User: How does this starting nanobody sit on its target, an antibiotic biosynthesis monooxygenase family protein from Pseudovibrio?

Target: MTKQALEVVEFKLKEGANRDAFMAAAHKTEAFVRGLDGFVNRTLSCSADNTWLDVVEWRDMAAAKEAGKKFMASEHVVEFCSFIDMDSTRMQHLSTHMKM

Starting nanobody: EVQLVESGGGVVQPGGSLRLSCAASGSISGINILAWYRQAPGKQRELVALIMRAGHALSADSVKGRFTISRVNAKDTVYLQMNSLRPEDTALYYCYMFELGFNSVSSYWGQGTLVTVSS

Predicted structure:
Amino acid sequence: MTKQALEVVEFKLKEGANRDAFMAAAHKTEAFVRGLDGFVNRTLSCSADNTWLDVVEWRDMAAAKEAGKKFMASEHVVEFCSFIDMDSTRMQHLSTHMKM
Amino acid sequence: EVQLVESGGGVVQPGGSLRLSCAASGSISGINILAWYRQAPGKQRELVALIMRAGHALSADSVKGRFTISRVNAKDTVYLQMNSLRPEDTALYYCYMFELGFNSVSSYWGQGTLVTVSS
């Protein structure tokens, strides 16, 4: 049986990055991400120690995999990625076993 | 695993041009982000330009219009064309590649090539 996939990406911004400019770049990806097949929900959060977490829910693992390929191919994503300290990036895809 | 070797650095007069090359030991066709960074003495490493797998590219404001990043997958090489060079472009230039797997992340750095723009 197909379970929803949870995509979790953790990262820090580059030193000296403008947080408002980063959020503007992130907002430019909204319509593109919402339009990807299998998209369910996205939450972009930041901790007190300036660690960012981008959590996206997908219909299933196959949808998440295809969405990742399309996301990395999108023009709007280049600006978003330019703010990120890529060495700090960690990524997981998890199967959802319970959602309240 | 990917090893990166930069070349093309050197000494050039202001207004001159240089082309940096970064040769990869393996295929770059699957690499999601390729970039050039630079670090001037006493400064932090900064992004100069990056190019996505699909070809979308971005340059830092300080070099916009003067520097162009490109990739040639058949040669497993990424390039930085630097035109209208200025003394403030003097730095050690690093090639960077980022591979995003489904549950893994890999970063690859080159050793750097020195660019000196002397007045």

Reply: CDR1 and CDR2 lie against a largely helical stretch of the target, from Met72 to Met86. CDR3 runs past the target's Asp87 and along the strand containing His93, while the framework reaches the target's Lys14, Glu15 and Asp87. Numbering is sequential along each chain, with no antibody scheme. All structures and binding effects here are computed, not measured.

User: What does Tyr96→Arg do, at the base of the binder's CDR3?

Reply: It is predicted to weaken binding greatly. Tyr96 rests on the target's Met86 and hydrogen-bonds to Asp87, whereas the arginine variant has no reliable placement. A positive charge might suit Asp87, but probably cannot replace a ring against methionine.

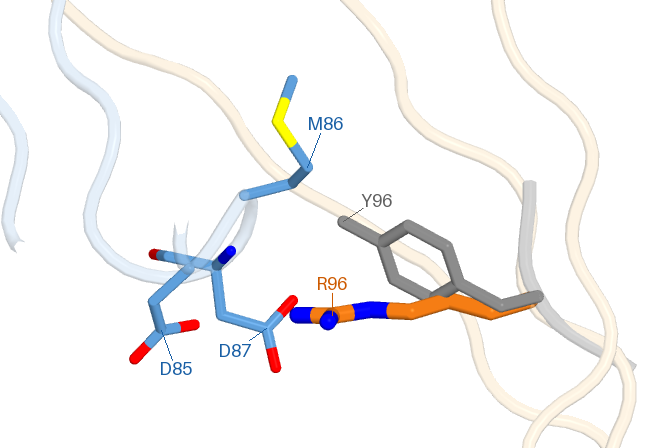
Tyr96→Arg overlaid on the earlier pose near Asp85, Met86 and Asp87, with the old side chain gray, the new one orange and target residues blue. Throughout, dashed lines are the polar contacts of just the one model drawn; the text goes by what most predictions agree on, which may be fewer bonds.

User: And the opposite charge, Tyr96→Asp?

Reply: This variant is also predicted to bind far worse, with no clear pose. Aspartate offers the target's Met86 little nonpolar surface and may repel Asp87.

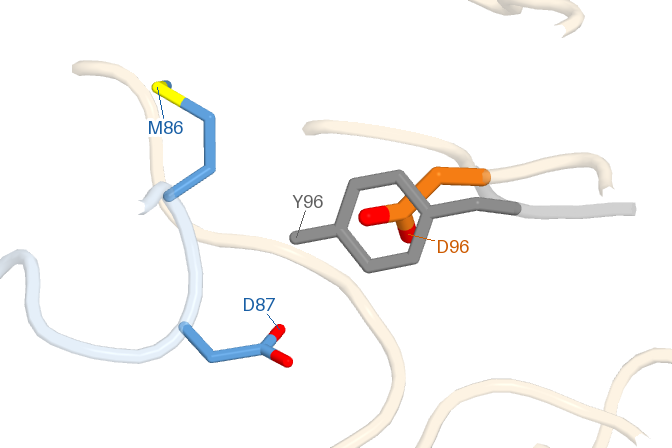
Tyr96→Asp beside the target's Met86 and Asp87.

User: What about Phe102→His, further along CDR3?

Reply: The model makes binding much less likely. Phe102 nestles among the target's Met61, Ala64, Lys65 and His93, and its backbone hydrogen-bonds to His93. The variant's position is uncertain, suggesting that a smaller, more polar ring serves this pocket poorly.

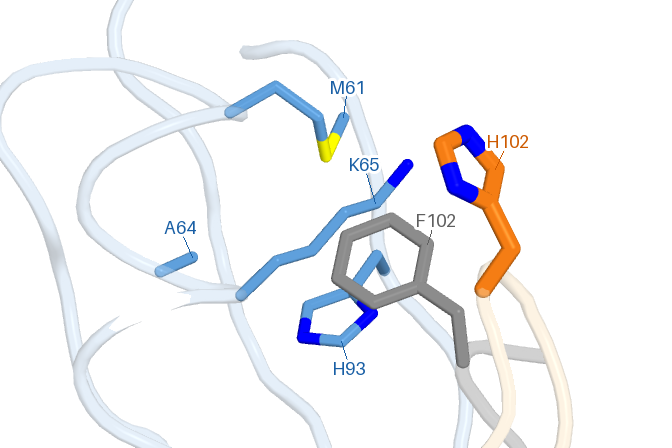
Phe102→His with the target's Met61, Ala64, Lys65 and His93.

User: How does Asn103→Ser + Ser107→Tyr fare in the same loop?

Reply: The pair is predicted to be very harmful. Asn103 hydrogen-bonds to the backbone of the target's His93, and Ser107 to Asp87, but no dependable complex emerges after the change. Serine may be too short or tyrosine too bulky; this step cannot separate them.

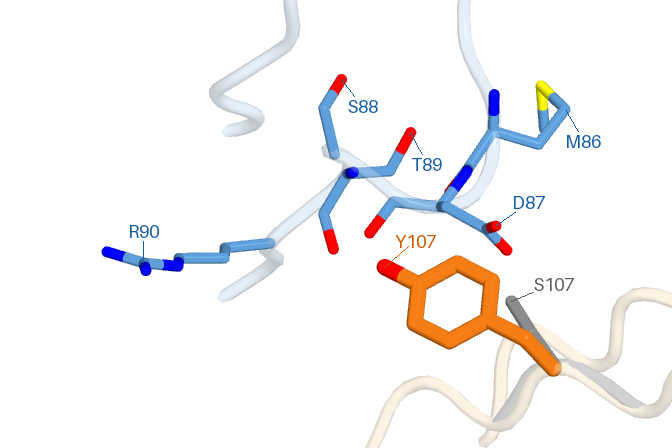
Ser107→Tyr overlaid on the earlier pose, by target residues Met86 through Arg90.

User: What happens with Ile33→Trp + Phe102→Ile?

Reply: Predicted binding is much weaker, and the pose is unresolved. Ile33 in CDR1 touches the target's Met72, Cys81 and Met86, where tryptophan may not fit. Isoleucine at 102 also removes the ring from the Met61 pocket, so either mutation could be responsible.

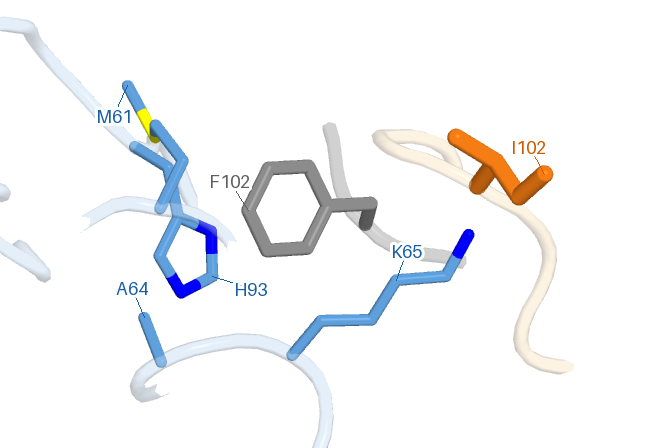
Phe102→Ile overlaid on the earlier pose, among the target's Met61, Ala64, Lys65 and His93.

User: And Phe98→Ser + Ser104→Arg, both in CDR3?

Reply: Together they are predicted to weaken binding sharply. Phe98 covers the target's Met86 and Thr89, while Ser104 only grazes Met91. Losing that cover is a plausible cause, though without a trustworthy pose, crowding by arginine remains possible too.

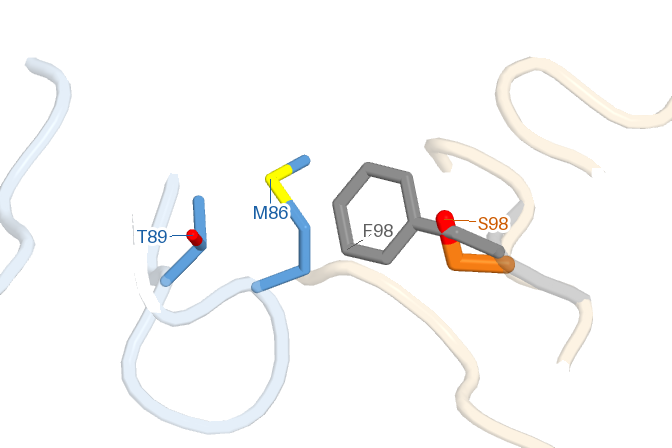
Phe98→Ser overlaid on the earlier pose, near the target's Met86 and Thr89.

User: What comes of Phe102→Thr + Asn103→Ala?

Reply: This design is far less likely to bind, by the model, which cannot place it convincingly. Threonine probably underfills the pocket Phe102 occupies, and alanine's side chain cannot make Asn103's hydrogen bond to the target's His93.

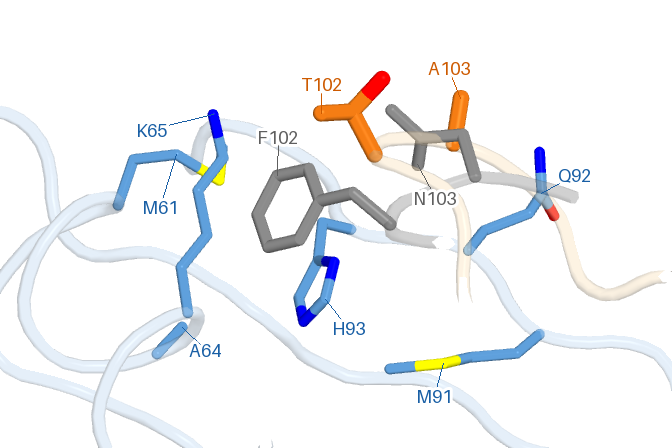
Phe102→Thr + Asn103→Ala with the target's Met61, Ala64, Lys65 and Met91 through His93.

User: How about Asn32→Ser + Ser107→Leu?

Reply: It is predicted to bind much worse, with no settled arrangement. Asn32 in CDR1 leans on the target's Met72, and Ser107 offers a hydroxyl to Asp87. Leucine would put a nonpolar group beside that charge, a possible cause that this pair does not isolate.

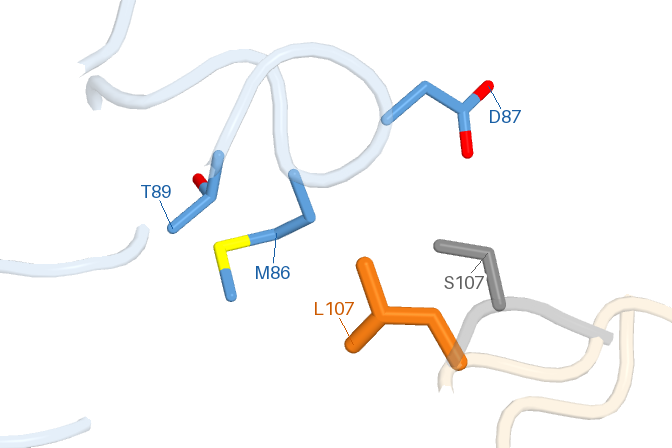
Ser107→Leu near the target's Met86, Asp87 and Thr89.

User: What does Tyr96→His do?

Reply: It is predicted to bind more tightly, and becomes the working design. His96 keeps tyrosine's contact with the target's Met86 but drops the hydrogen bond to Asp87, so that bond appears dispensable. Alongside the arginine and aspartate results, this suggests that a ring matters here, although the contacts do not explain why histidine beats tyrosine.

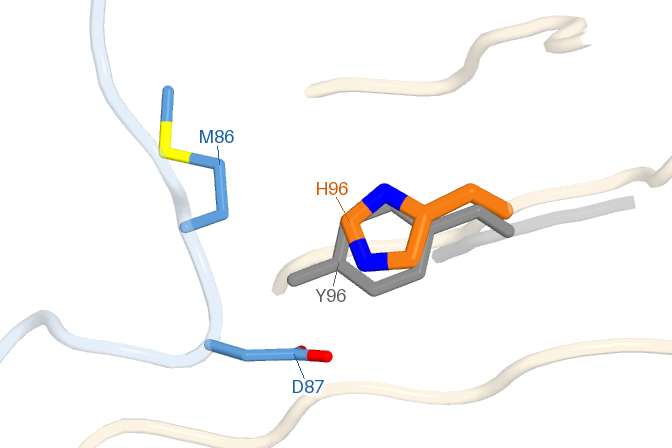
Tyr96→His beside the target's Met86 and Asp87.

User: On that design, what about His56→Asn + Phe102→Leu?

Reply: A large loss of binding is predicted, and no firm pose remains. In the starting complex, His56 in CDR2 hydrogen-bonds to the backbone of the target's Ala73 and Glu75 and touches Val78. Asparagine may not reproduce that fit, and leucine lacks Phe102's flat face, so the cause is ambiguous.

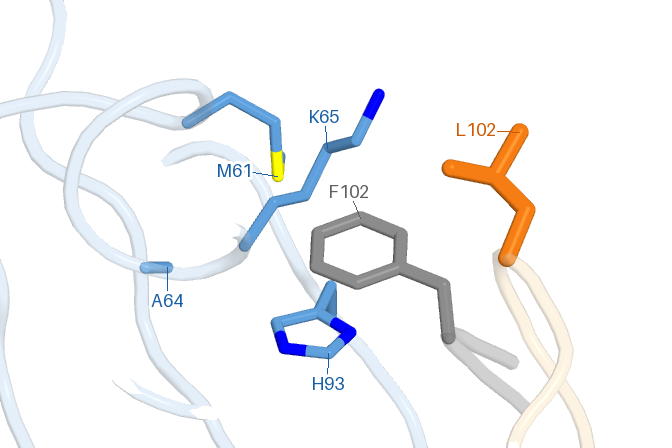
Phe102→Leu among the target's Met61, Ala64, Lys65 and His93.

User: And Glu99→Leu + Asn103→Asp in CDR3?

Reply: These are predicted to be harmless, leaving binding about the same, and are not carried forward. Neither residue at 99 makes lasting contact with the target. Asp103, similar in shape to asparagine, keeps the bond to the target's His93 backbone and adds another to that residue, without evident net gain.

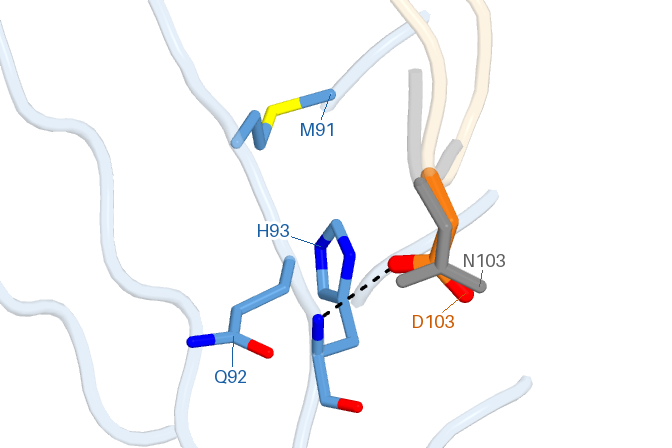
Asn103→Asp by the target's Met91, Gln92 and His93.

User: What is the effect of Leu50→Gly + Phe102→Ile?

Reply: The variant is predicted to bind far more weakly than the working design, and its placement is unclear. Leu50 in CDR2 lies against the target's Val78 and Ser82, where glycine would presumably leave a gap. Phe102's ring is gone too, so Leu50's own importance stays uncertain.

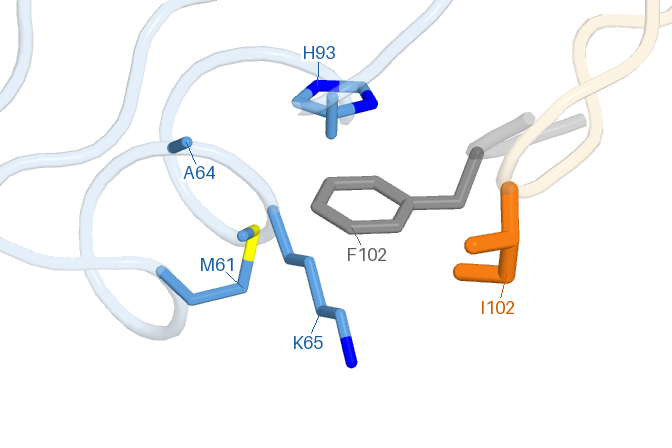
Phe102→Ile with the target's Met61, Ala64, Lys65 and His93.

User: How does CDR3 take Leu100→Asn + Asn103→Pro?

Reply: The combination is predicted to be strongly harmful, yielding no credible pose. Leu100 makes a nonpolar contact with the target's Met91, for which asparagine seems ill suited. Proline cannot supply Asn103's side-chain bond to the target's His93 and may also distort the loop.

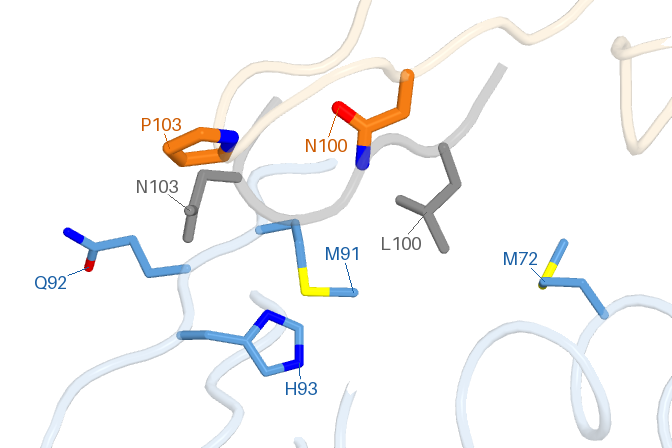
Leu100→Asn + Asn103→Pro overlaid on the earlier pose, near the target's Met72, Met91, Gln92 and His93.

User: What about Leu58→Pro + Ser107→His?

Reply: By the model, binding becomes much less likely and the pose doubtful. Leu58 in CDR2 rests on the target's Val78, Glu79 and Ser82, and proline could disturb that fit. Histidine may instead be too large where Ser107 meets the target's Asp87.

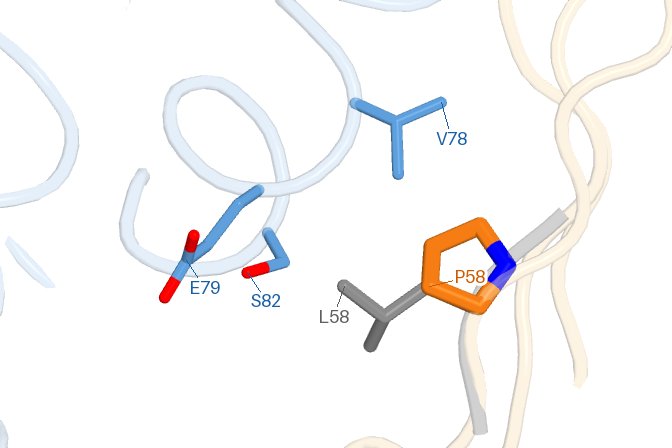
Leu58→Pro overlaid on the earlier pose, beside the target's Val78, Glu79 and Ser82.

User: What does Ala57→Ser + Val105→Thr do?

Reply: This pair is predicted to strengthen binding and joins the working design. In CDR3, Thr105 keeps valine's contact with the target's Thr89, adds a hydrogen bond to its backbone and reaches Arg90. Position 57 in CDR2 only brushes the target's Val78, before and after. Threonine, valine's shape with a hydroxyl, is thus the likelier contributor, though it is not tested alone. Elsewhere, the binder's Gln44 loses its hydrogen bond to Glu15, and its Met52 loses contact with Met72.

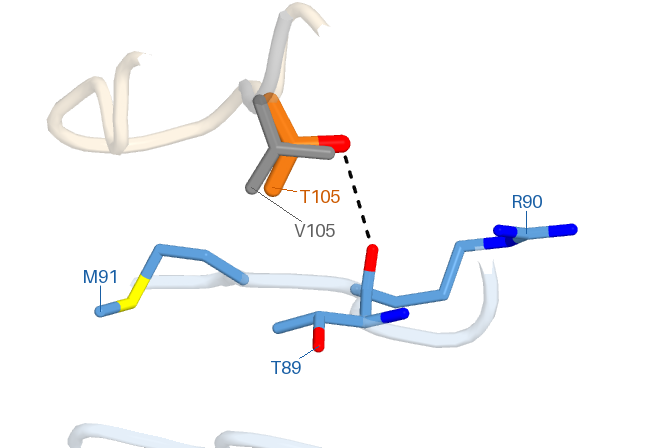
Val105→Thr with the target's Thr89, Arg90 and Met91.

User: And Asn32→Asp + Ser106→Ala?

Reply: The result is predicted to bind better, so both mutations are kept. Asp32 has only a faint contact with the target's Met72, less than asparagine's, and position 106 in CDR3 has no persistent contact either way. The binder's framework Trp109 gains packing against the target's Asp87, but the contacts give no clear explanation for the improvement.

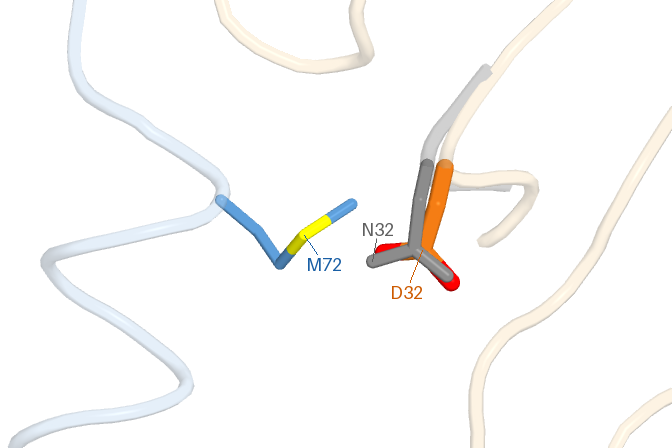
Asn32→Asp beside the target's Met72.

User: Which design comes out best overall?

Reply: The one carrying Asn32→Asp + Ala57→Ser + Tyr96→His + Val105→Thr + Ser106→Ala. It is predicted to bind far better than the start, with a confidently modelled interface.

Final nanobody: EVQLVESGGGVVQPGGSLRLSCAASGSISGIDILAWYRQAPGKQRELVALIMRAGHSLSADSVKGRFTISRVNAKDTVYLQMNSLRPEDTALYYCHMFELGFNSTASYWGQGTLVTVSS

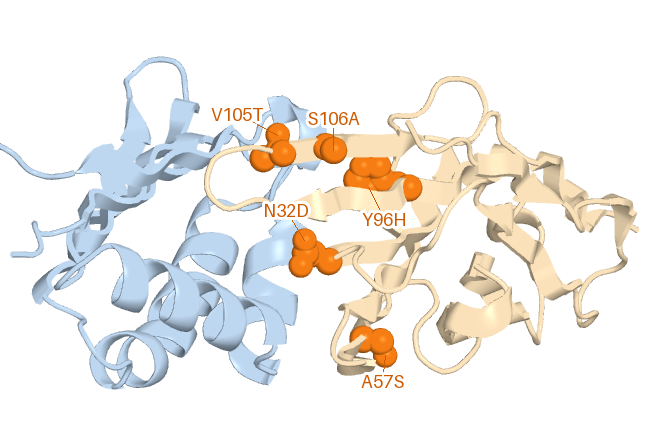
The whole final complex, with the target pale blue, the binder pale orange and side chains that differ from the start as orange spheres.

User: So what does this target want from a binder?

Reply: The predictions favor phenylalanine at binder position 102, in the pocket formed by the target's Met61, Ala64, Lys65 and His93. Every variant replacing it fares badly, though only histidine is tested alone. At 96 they favor a ring against the target's Met86, with histidine ahead of tyrosine.

Nonpolar binder residues carry much of the remaining modelled interface: Ile33, Phe98 and Leu100 on the target's Met72, Met86 and Met91, and Leu50 and Leu58 on the helix around Ser82. Polar groups secure it. The binder's His56, Asn103 (or aspartate) and Thr105 bond to the target's backbone, while Ser107 and Trp109 engage the target's Asp87. Support for these choices comes from contacts and paired mutations, so it is less certain.

The predictions argue against arginine or aspartate at 96 and smaller or more polar residues at 102. More tentatively, they disfavor bulk at 107, proline at 58 or 103, and stripping away the nonpolar side chains that cover the target's methionines.